# Reading a nanobody interface with a DUF2958 protein

The target is a bacterial DUF2958 domain-containing protein.

Target sequence: MDEIAQTPMPLLTSNQREQLLANGRQPGRDHVPVVKFFNPVGIGTWLATELDADNDTCFGLADLGFPEIGSFSLEELASLSLPFGMHIERDILFTAVYPLSAYAEAAHEAGSITTAIRILSNAARLGARRGPDAFPPLAETRNPIGTHRANAPPSSASSA

Starting nanobody, numbered sequentially along its chain: AVQLQASGGGFVQPGGSLRLSCAASGFTVRDADMNWFRQAPGKEREFVSEILAGYGWTYYADSVKGRFTISRDNSKNTVYLQMNSLRAEDTATYYCAKKGRISVHTGPGYYWGQGTQVTVSS

This is the structural model for those sequences.
């Protein structure tokens, strides 16, 4: 990456970075998403819950046309050149109230993270009026989603 | 370097069980998304199961759901696939794979182990 003196918006505030790093030190937990990134001119939505000690590898929910939980690179997101000089942006209005697993379940059902956020925001509004038992049901033991995304084509050889 | 060694394949009668193992080195299985794929002769490699890094969410292809169970033993750095109620159509070479980071350009890539043959026949 060139030493560019200015970008329009950093992907993480200092507080968000610290929370993501703290969560990354506790990877056995179902964390609440800290930040949402999105492509302002196309497909791409990310929810991040953890950041590794390398300050680059995030863990969360990614939607590039198919929602999936996994790891992704902040540097890759920050370096993306989009039409009209646009970049991947942080959604400054995003506030999560459920663990990542709830967003993942809703996103698999709905086919997108954006729709899942809308659904869960509505559920949270209803739950605040009716008390804690109004939250959408989650699987008690394991992710109830049995269907995986379409088969990824395998590479031809193993790596060393 | 990332290395994956799958084992535990063999010949089994329909309705039988097998347990595949995937011993990993060069990384910690708890910190990686780990997969099983299979490939029958003359067919494309297909997804079987996944266990995700950290929390350990699991996913299964519809064709194996309820019969196969993916798990891991972090102390042995090993991933398992318990296969029950085996059928002739489960005959394939089974591959253990480590899922790479999700790229905006290509999606996830995979690091593959050597396959282990499972043959279900009377």
């Amino acid at each position: 990456m060139d030493e560019i003196a200015q970008t329009p918006m950093p992907l993480l505030t200092s507080n968000q970075r610290e929370q993501l790093l703290a969560n990354g030190r506790q990877p056995g937990r179902d964390h609440v998403p800290v930040v949402k990134f999105f492509n302002p001119v196309g497909i791409g939505t990310w929810l991040a819950t953890e950041l590794d000690a390398d300050n680059d590898t995030c863990f969360g929910l990614a939607d590039l046309g198919f929602p999936e939980i996994g790891s992704f690179s902040l540097e890759e997101l920050a370096s993306l050149s989009l039409p009209f000089g646009m970049h991947i942006e942080r959604d400054i209005l995003f506030t999560a109230v459920y663990p990542l697993s709830a967003y993942a379940e809703a996103a698999h059902e709905a086919g997108s993270i954006t729709t899942a956020i809308r659904i869960l925001s509505n559920a949270a509004r209803l739950g605040a009026r009716r008390g804690p038992d109004a939250f959408p049901p989650l699987a008690e033991t394991r992710n109830p989603i049995g269907t995986h995304r379409a088969n990824a084509p395998p590479s031809s050889a193993s790596s060393a | 370097a990332v290395q994956l060694q799958a084992s535990g394949g063999g010949f089994v009668q329909p309705g039988g069980s097998l347990r595949l193992s995937c011993a990993a080195s060069g990384f910690t299985v708890r910190d990686a998304d780990m997969n099983w794929f299979r490939q029958a002769p003359g067919k494309e490699r297909e997804f079987v199961s996944e266990i995700l890094a950290g929390y350990g969410w699991t996913y299964y292809a519809d064709s194996v759901k309820g019969r196969f169970t993916i798990s891991r033993d972090n102390s042995k750095n090993t991933v398992y696939l318990q296969m029950n109620s085996l059928r002739a159509e489960d005959t394939a070479t089974y591959y253990c794979a480590k899922k790479g980071r999700i790229s905006v350009h290509t999606g996830p890539g995979y690091y593959w182990g050597q396959g282990t043959q499972v043959t279900v026949s009377s």

All structures and shifts in binding described here come from computation, not from measurement.

## 1. R101L and V104I

What happens when the binder's CDR3 takes both R101L and V104I? Predicted affinity stays about level, and the parent sequence is kept. Binder R101 forms a salt bridge with target D56 and a hydrogen bond with T57. Leucine loses both but still lies against target S71 and F72. In a shifted pose, binder I104 keeps valine's contacts with target E76 and L80 and also reaches W46. The changes may offset each other, or each may matter little.

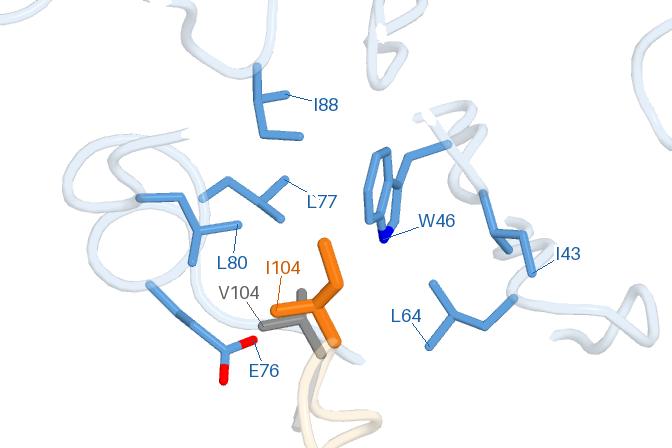
V104I near target W46, E76 and L80, with the old side chain gray, the new one orange and target residues blue. Throughout, dashed lines are the polar contacts of just the one model drawn; some don't hold up in repeat predictions, and the text doesn't count them.

## 2. R101N

How does the binder fare with R101N alone? The modelled interaction is essentially unchanged, so arginine stays. Asparagine gives up the bonds to target D56 and T57 while still touching S71 and F72, and binder framework residue R45 picks up target P153. The salt bridge appears dispensable, perhaps because charged groups on a surface can interact almost as well with water.

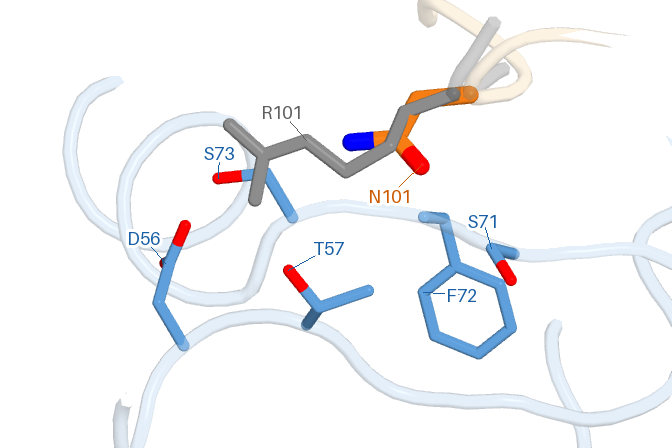
R101N beside target D56, T57, S71 and F72.

## 3. T58Q and R101H

Does pairing T58Q in CDR2 with R101H in CDR3 make a difference? Predicted affinity hardly moves, and neither change is adopted. Histidine lacks the salt bridge but preserves the hydrogen bond to target T57 and the contacts with S71 and F72. Binder position 58 only grazes the target with either side chain. The pose shifts, and binder F47 and W112 leave target H148 and P154, respectively, at no evident net cost.

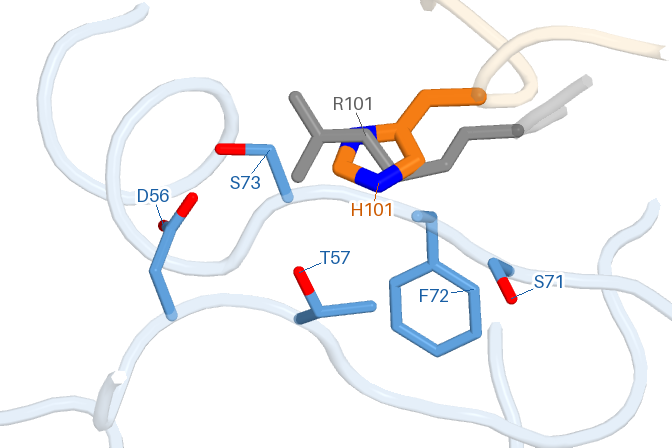
R101H with target D56, T57, S71 and F72.

## 4. Y55R

What does Y55R do in CDR2? Predicted affinity increases, and this candidate becomes the parent sequence. The tyrosine rested against target R29 and D30, with a backbone hydrogen bond to P27. Arginine instead lies along target P27 and F59 and forms a salt bridge with target E50. Its long, positively charged side chain plausibly suits a patch that offers both nonpolar surface and a carboxylate. The pose also adjusts, separating binder F47 from target H148, so the charge pair may not be the whole explanation.

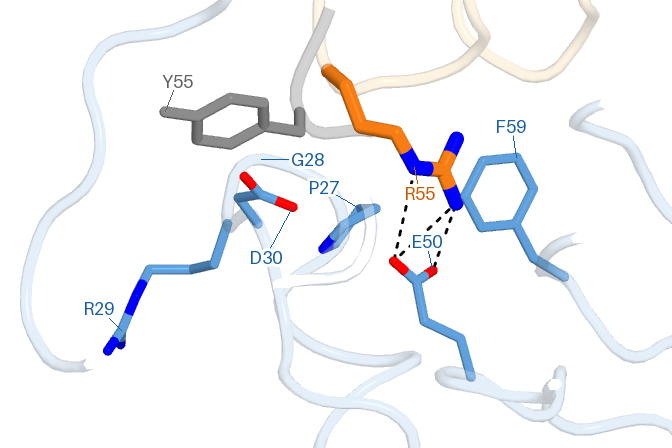
Y55R among target P27, R29, D30, E50 and F59.

## 5. R55Y and K99W

Suppose R55Y returns tyrosine to CDR2 while K99W puts tryptophan in CDR3: what follows? The modelled interaction gets weaker, and the parent sequence stands. The binder takes a different pose, in which Y55 has no lasting contact and the salt bridge to target E50 is gone. Binder K99 had paired with target E68 and hydrogen bonded to the I69 backbone, despite the nearby positive charge of R149. Tryptophan hydrogen bonds to target E68 and touches T147, H148 and R149, but carries no charge. Losing the salt bridges is a likely cause, though the changes cannot be judged separately.

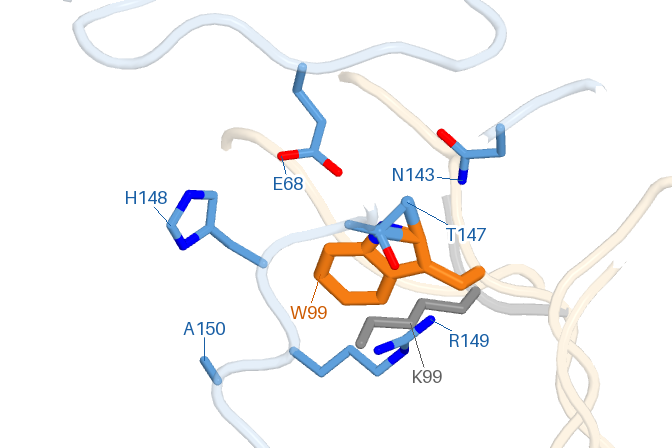
K99W near target E68, T147, H148 and R149, with the old binder laid onto the new pose.

## 6. R101I and P108Y

Which way do the CDR3 changes R101I and P108Y move the design? Predicted affinity decreases, so both are dropped. Isoleucine touches target S71 and F72 without arginine's polar bonds. Where binder P108 met only target E68, tyrosine also spreads over L64 and F66 and hydrogen bonds to their backbones. However, the shifted pose brings binder E50 close to the like charge of target E68. That repulsion, or the loss of proline's rigidity, may outweigh the added contacts, and isoleucine could share the cost.

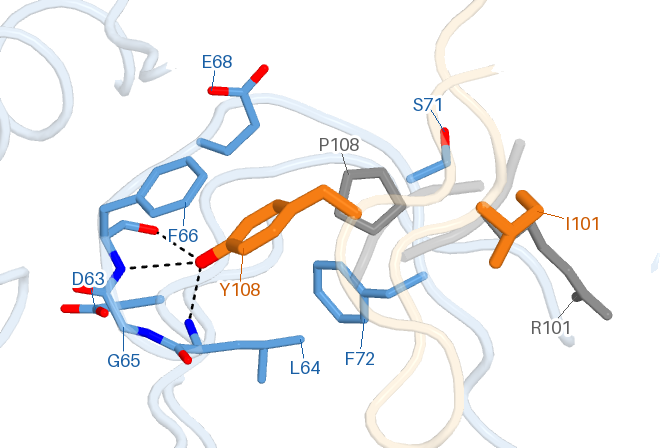
P108Y and R101I with target L64, F66, E68, S71 and F72.

## 7. R101G

What if R101G removes this CDR3 side chain entirely? The result is a weaker modelled interaction, and R101 is retained. Glycine loses the bonds to target D56 and T57 and only brushes S71 as the pose moves. Since asparagine lost those same bonds without penalty, the likelier problem is missing side-chain contact or a more flexible loop.

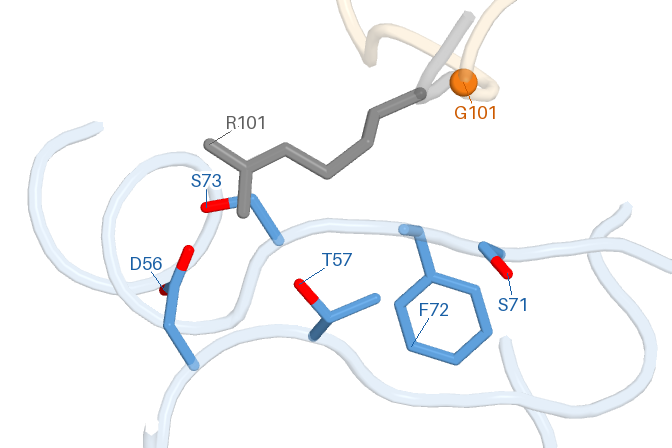
R101G alongside target D56, T57 and S71.

## 8. D33F and H105L

How do D33F in CDR1 and H105L in CDR3 play out? The modelled interaction gets stronger, and both enter the parent sequence. Binder D33 scarcely reached target G70, whereas phenylalanine sits against G70 and F59. Binder H105 skimmed target E76 and L80, whereas leucine settles onto L80.

As the pose adjusts, binder L52 and Y59 gain target I69, binder V104 trades target L80 for L77, and binder R101 leaves target S71. Both changes replace a loosely engaged polar residue with a hydrophobic one facing nonpolar surface. This probably explains the gain, although neither is tested alone.

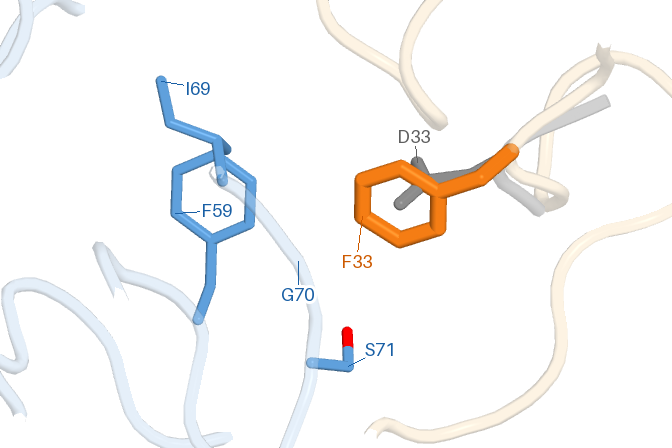
D33F next to target F59, I69 and G70.

## 9. S103A and G107H

What comes of making S103A and G107H together in CDR3? This candidate's predicted affinity decreases, and it is set aside. Alanine cannot make serine's hydrogen bond to target E76. Histidine, replacing a glycine that hardly met the target, contacts target L64 and F66 and hydrogen bonds to E68 and the L64 backbone. In the shifted pose, binder V104 also regains target L80. These additions may fail to repay the lost serine bond, or the loop may need glycine's backbone freedom.

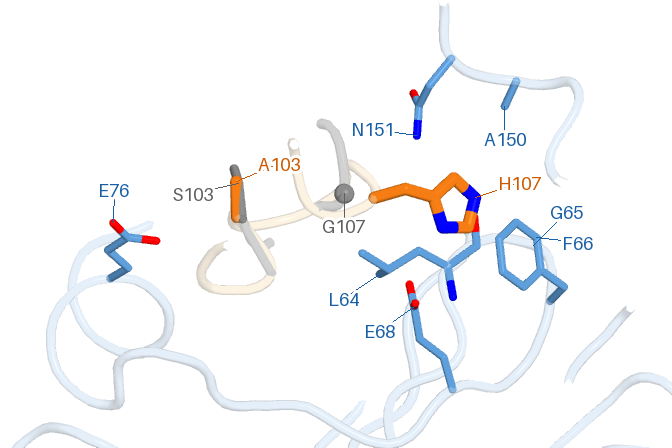
G107H and S103A near target L64, F66, E68 and E76.

## 10. L52I and V104A

Where do L52I in CDR2 and V104A in CDR3 lead? Predicted affinity increases, and the pair is carried forward. Isoleucine touches target F59 and I69, just as leucine did. Alanine keeps the backbone hydrogen bond and contact with target E76 but gives up valine's contacts with W46 and L77. The contacts do not explain the gain, and neither change can claim it individually.

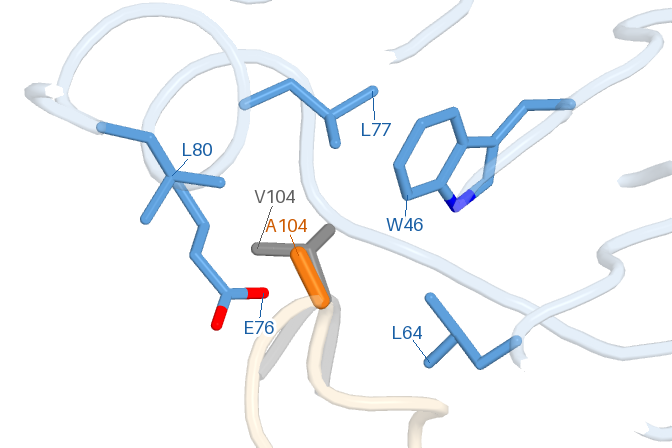
V104A with target W46, E76, L77 and L80.

## 11. N35L and R101L

What is the effect of introducing leucines through N35L in CDR1 and R101L in CDR3? The modelled interaction holds about steady, leaving the parent sequence in place. Binder position 35 has no persistent target contact before or after. Binder L101 touches target S71 in place of arginine's contacts with D56, T57, F72 and S73, and binder A104 loses its packing against target E76. Again, position 101 seems to manage without a charge.

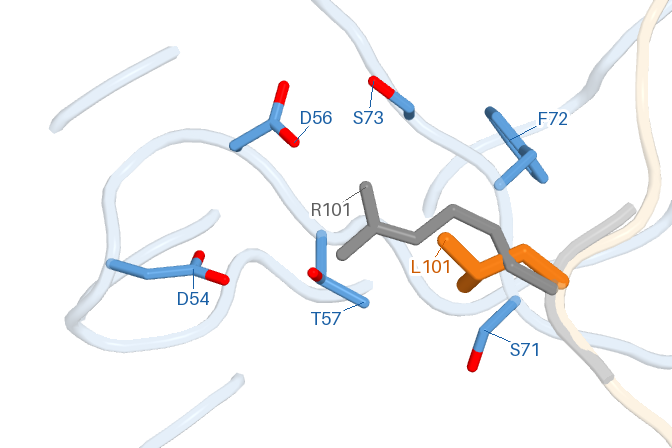
R101L among target D56, T57, S71, F72 and S73.

## 12. F33W

How does CDR1 respond to the larger ring of F33W? Predicted affinity decreases sharply, so phenylalanine stays. Tryptophan meets the same target residues, F59, I69 and G70, but the pose shifts. Binder I52 loses target I69, while binder R101 leaves target F72 and gains a salt bridge with D54. The site probably has room for phenylalanine, whereas the bulkier indole disturbs the surrounding fit.

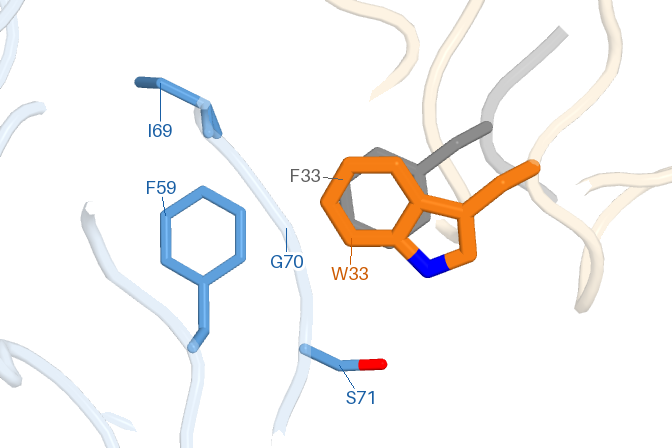
F33W beside target F59, I69 and G70.

## 13. W57H and A104Y

What about W57H in CDR2 combined with A104Y in CDR3? The modelled interaction gets much weaker, and neither change is kept. Binder W57 lay against target D30 and I69, but histidine merely skims G28. Tyrosine keeps the backbone bond to target E76, hydrogen bonds to N39 and reaches W46, L64 and L80. Meanwhile the pose moves, binder F33 and I52 lose target I69, and binder L105 loses target L80. The missing tryptophan, crowding by tyrosine, or both could be responsible.

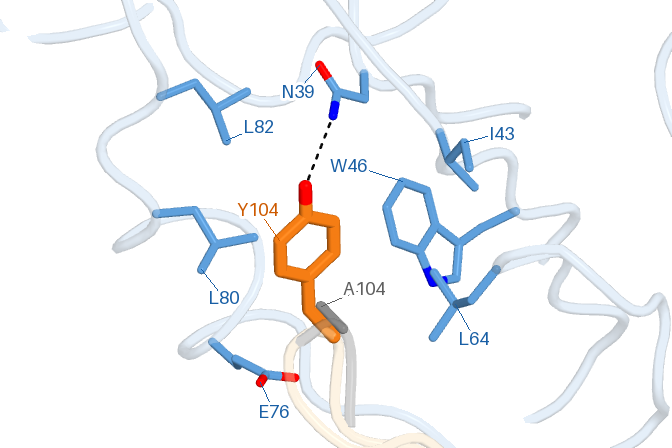
A104Y with target N39, W46, L64, E76 and L80.

## 14. W57P

What does the CDR2 change W57P do by itself? A large decrease in predicted affinity follows, and the parent sequence is unchanged. Proline loses tryptophan's contacts with target D30 and I69 and finds no stable replacement. With the pose displaced, binder R55 loses target E50 and F59, and binder Y59 loses target P144, although binder R101 gains a salt bridge to target D54. Position 57 evidently matters, but proline may distort the loop as well as remove a broad contact surface.

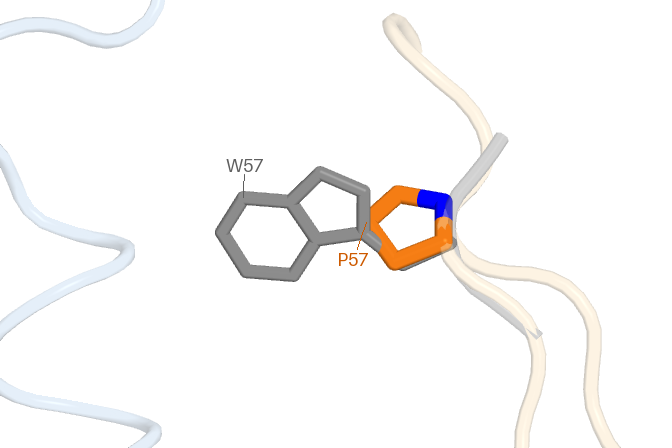
W57P, with the old binder laid onto the new pose and no target residue near enough to draw.

## 15. W57Y and Y59W

Does swapping aromatic residues within CDR2, through W57Y and Y59W, alter the picture? The modelled interaction gets weaker, so the swap is not adopted. In a shifted pose, binder Y57 hydrogen bonds to target D30 but no longer reaches I69. Binder W59 keeps tyrosine's contacts with target I69, N143 and P144 and adds R142. Every replacement tried for binder W57 loses its contact with target I69, which suggests that this contact is valuable, though Y59W may also contribute here.

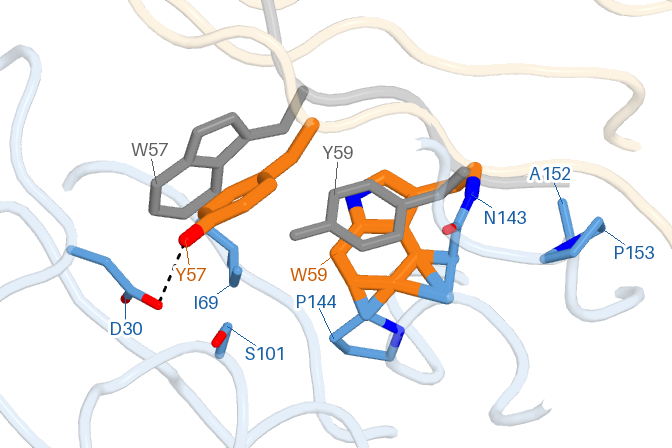
Y59W and W57Y near target D30, I69, N143 and P144.

## What the predictions favor

The best design is candidate 10, which carries D33F, L52I, Y55R, V104A and H105L. Its predicted affinity is far higher than that of the starting nanobody, and its interface is modelled with confidence.

Final sequence: AVQLQASGGGFVQPGGSLRLSCAASGFTVRDAFMNWFRQAPGKEREFVSEIIAGRGWTYYADSVKGRFTISRDNSKNTVYLQMNSLRAEDTATYYCAKKGRISALTGPGYYWGQGTQVTVSS

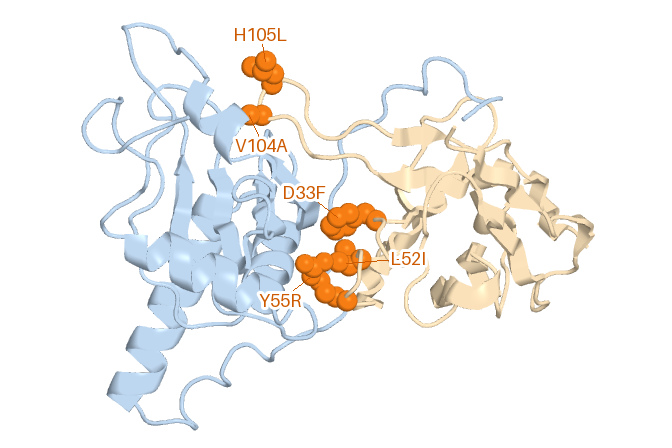
The whole final complex, with the target pale blue, the binder pale orange and side chains that differ from the start as orange spheres.

The predictions favor a closely fitted hydrophobic group over target F59, I69 and G70, supplied by binder F33, I52, W57 and Y59. Size matters here, with phenylalanine preferred at 33 and tryptophan at 57. Around this group, they favor positive side chains at binder 55 and 99, paired with target E50 and E68, though only arginine at 55 is tested alone.

In CDR3, the favored model has binder I102 against target A62, E68 and G70, with a backbone bond to S71. Binder S103 and the backbone of a small A104 hydrogen bond to target E76, while the nonpolar binder L105 covers target L80. Binder position 101 accepts several side chains, charged or not.

The clearest things to avoid in the binder are tryptophan at 33, proline at 57 and glycine at 101. Large rings at 99, 104, 107 and 108 also deserve caution: each adds contacts, yet each appears in a pair of changes that lowers predicted affinity.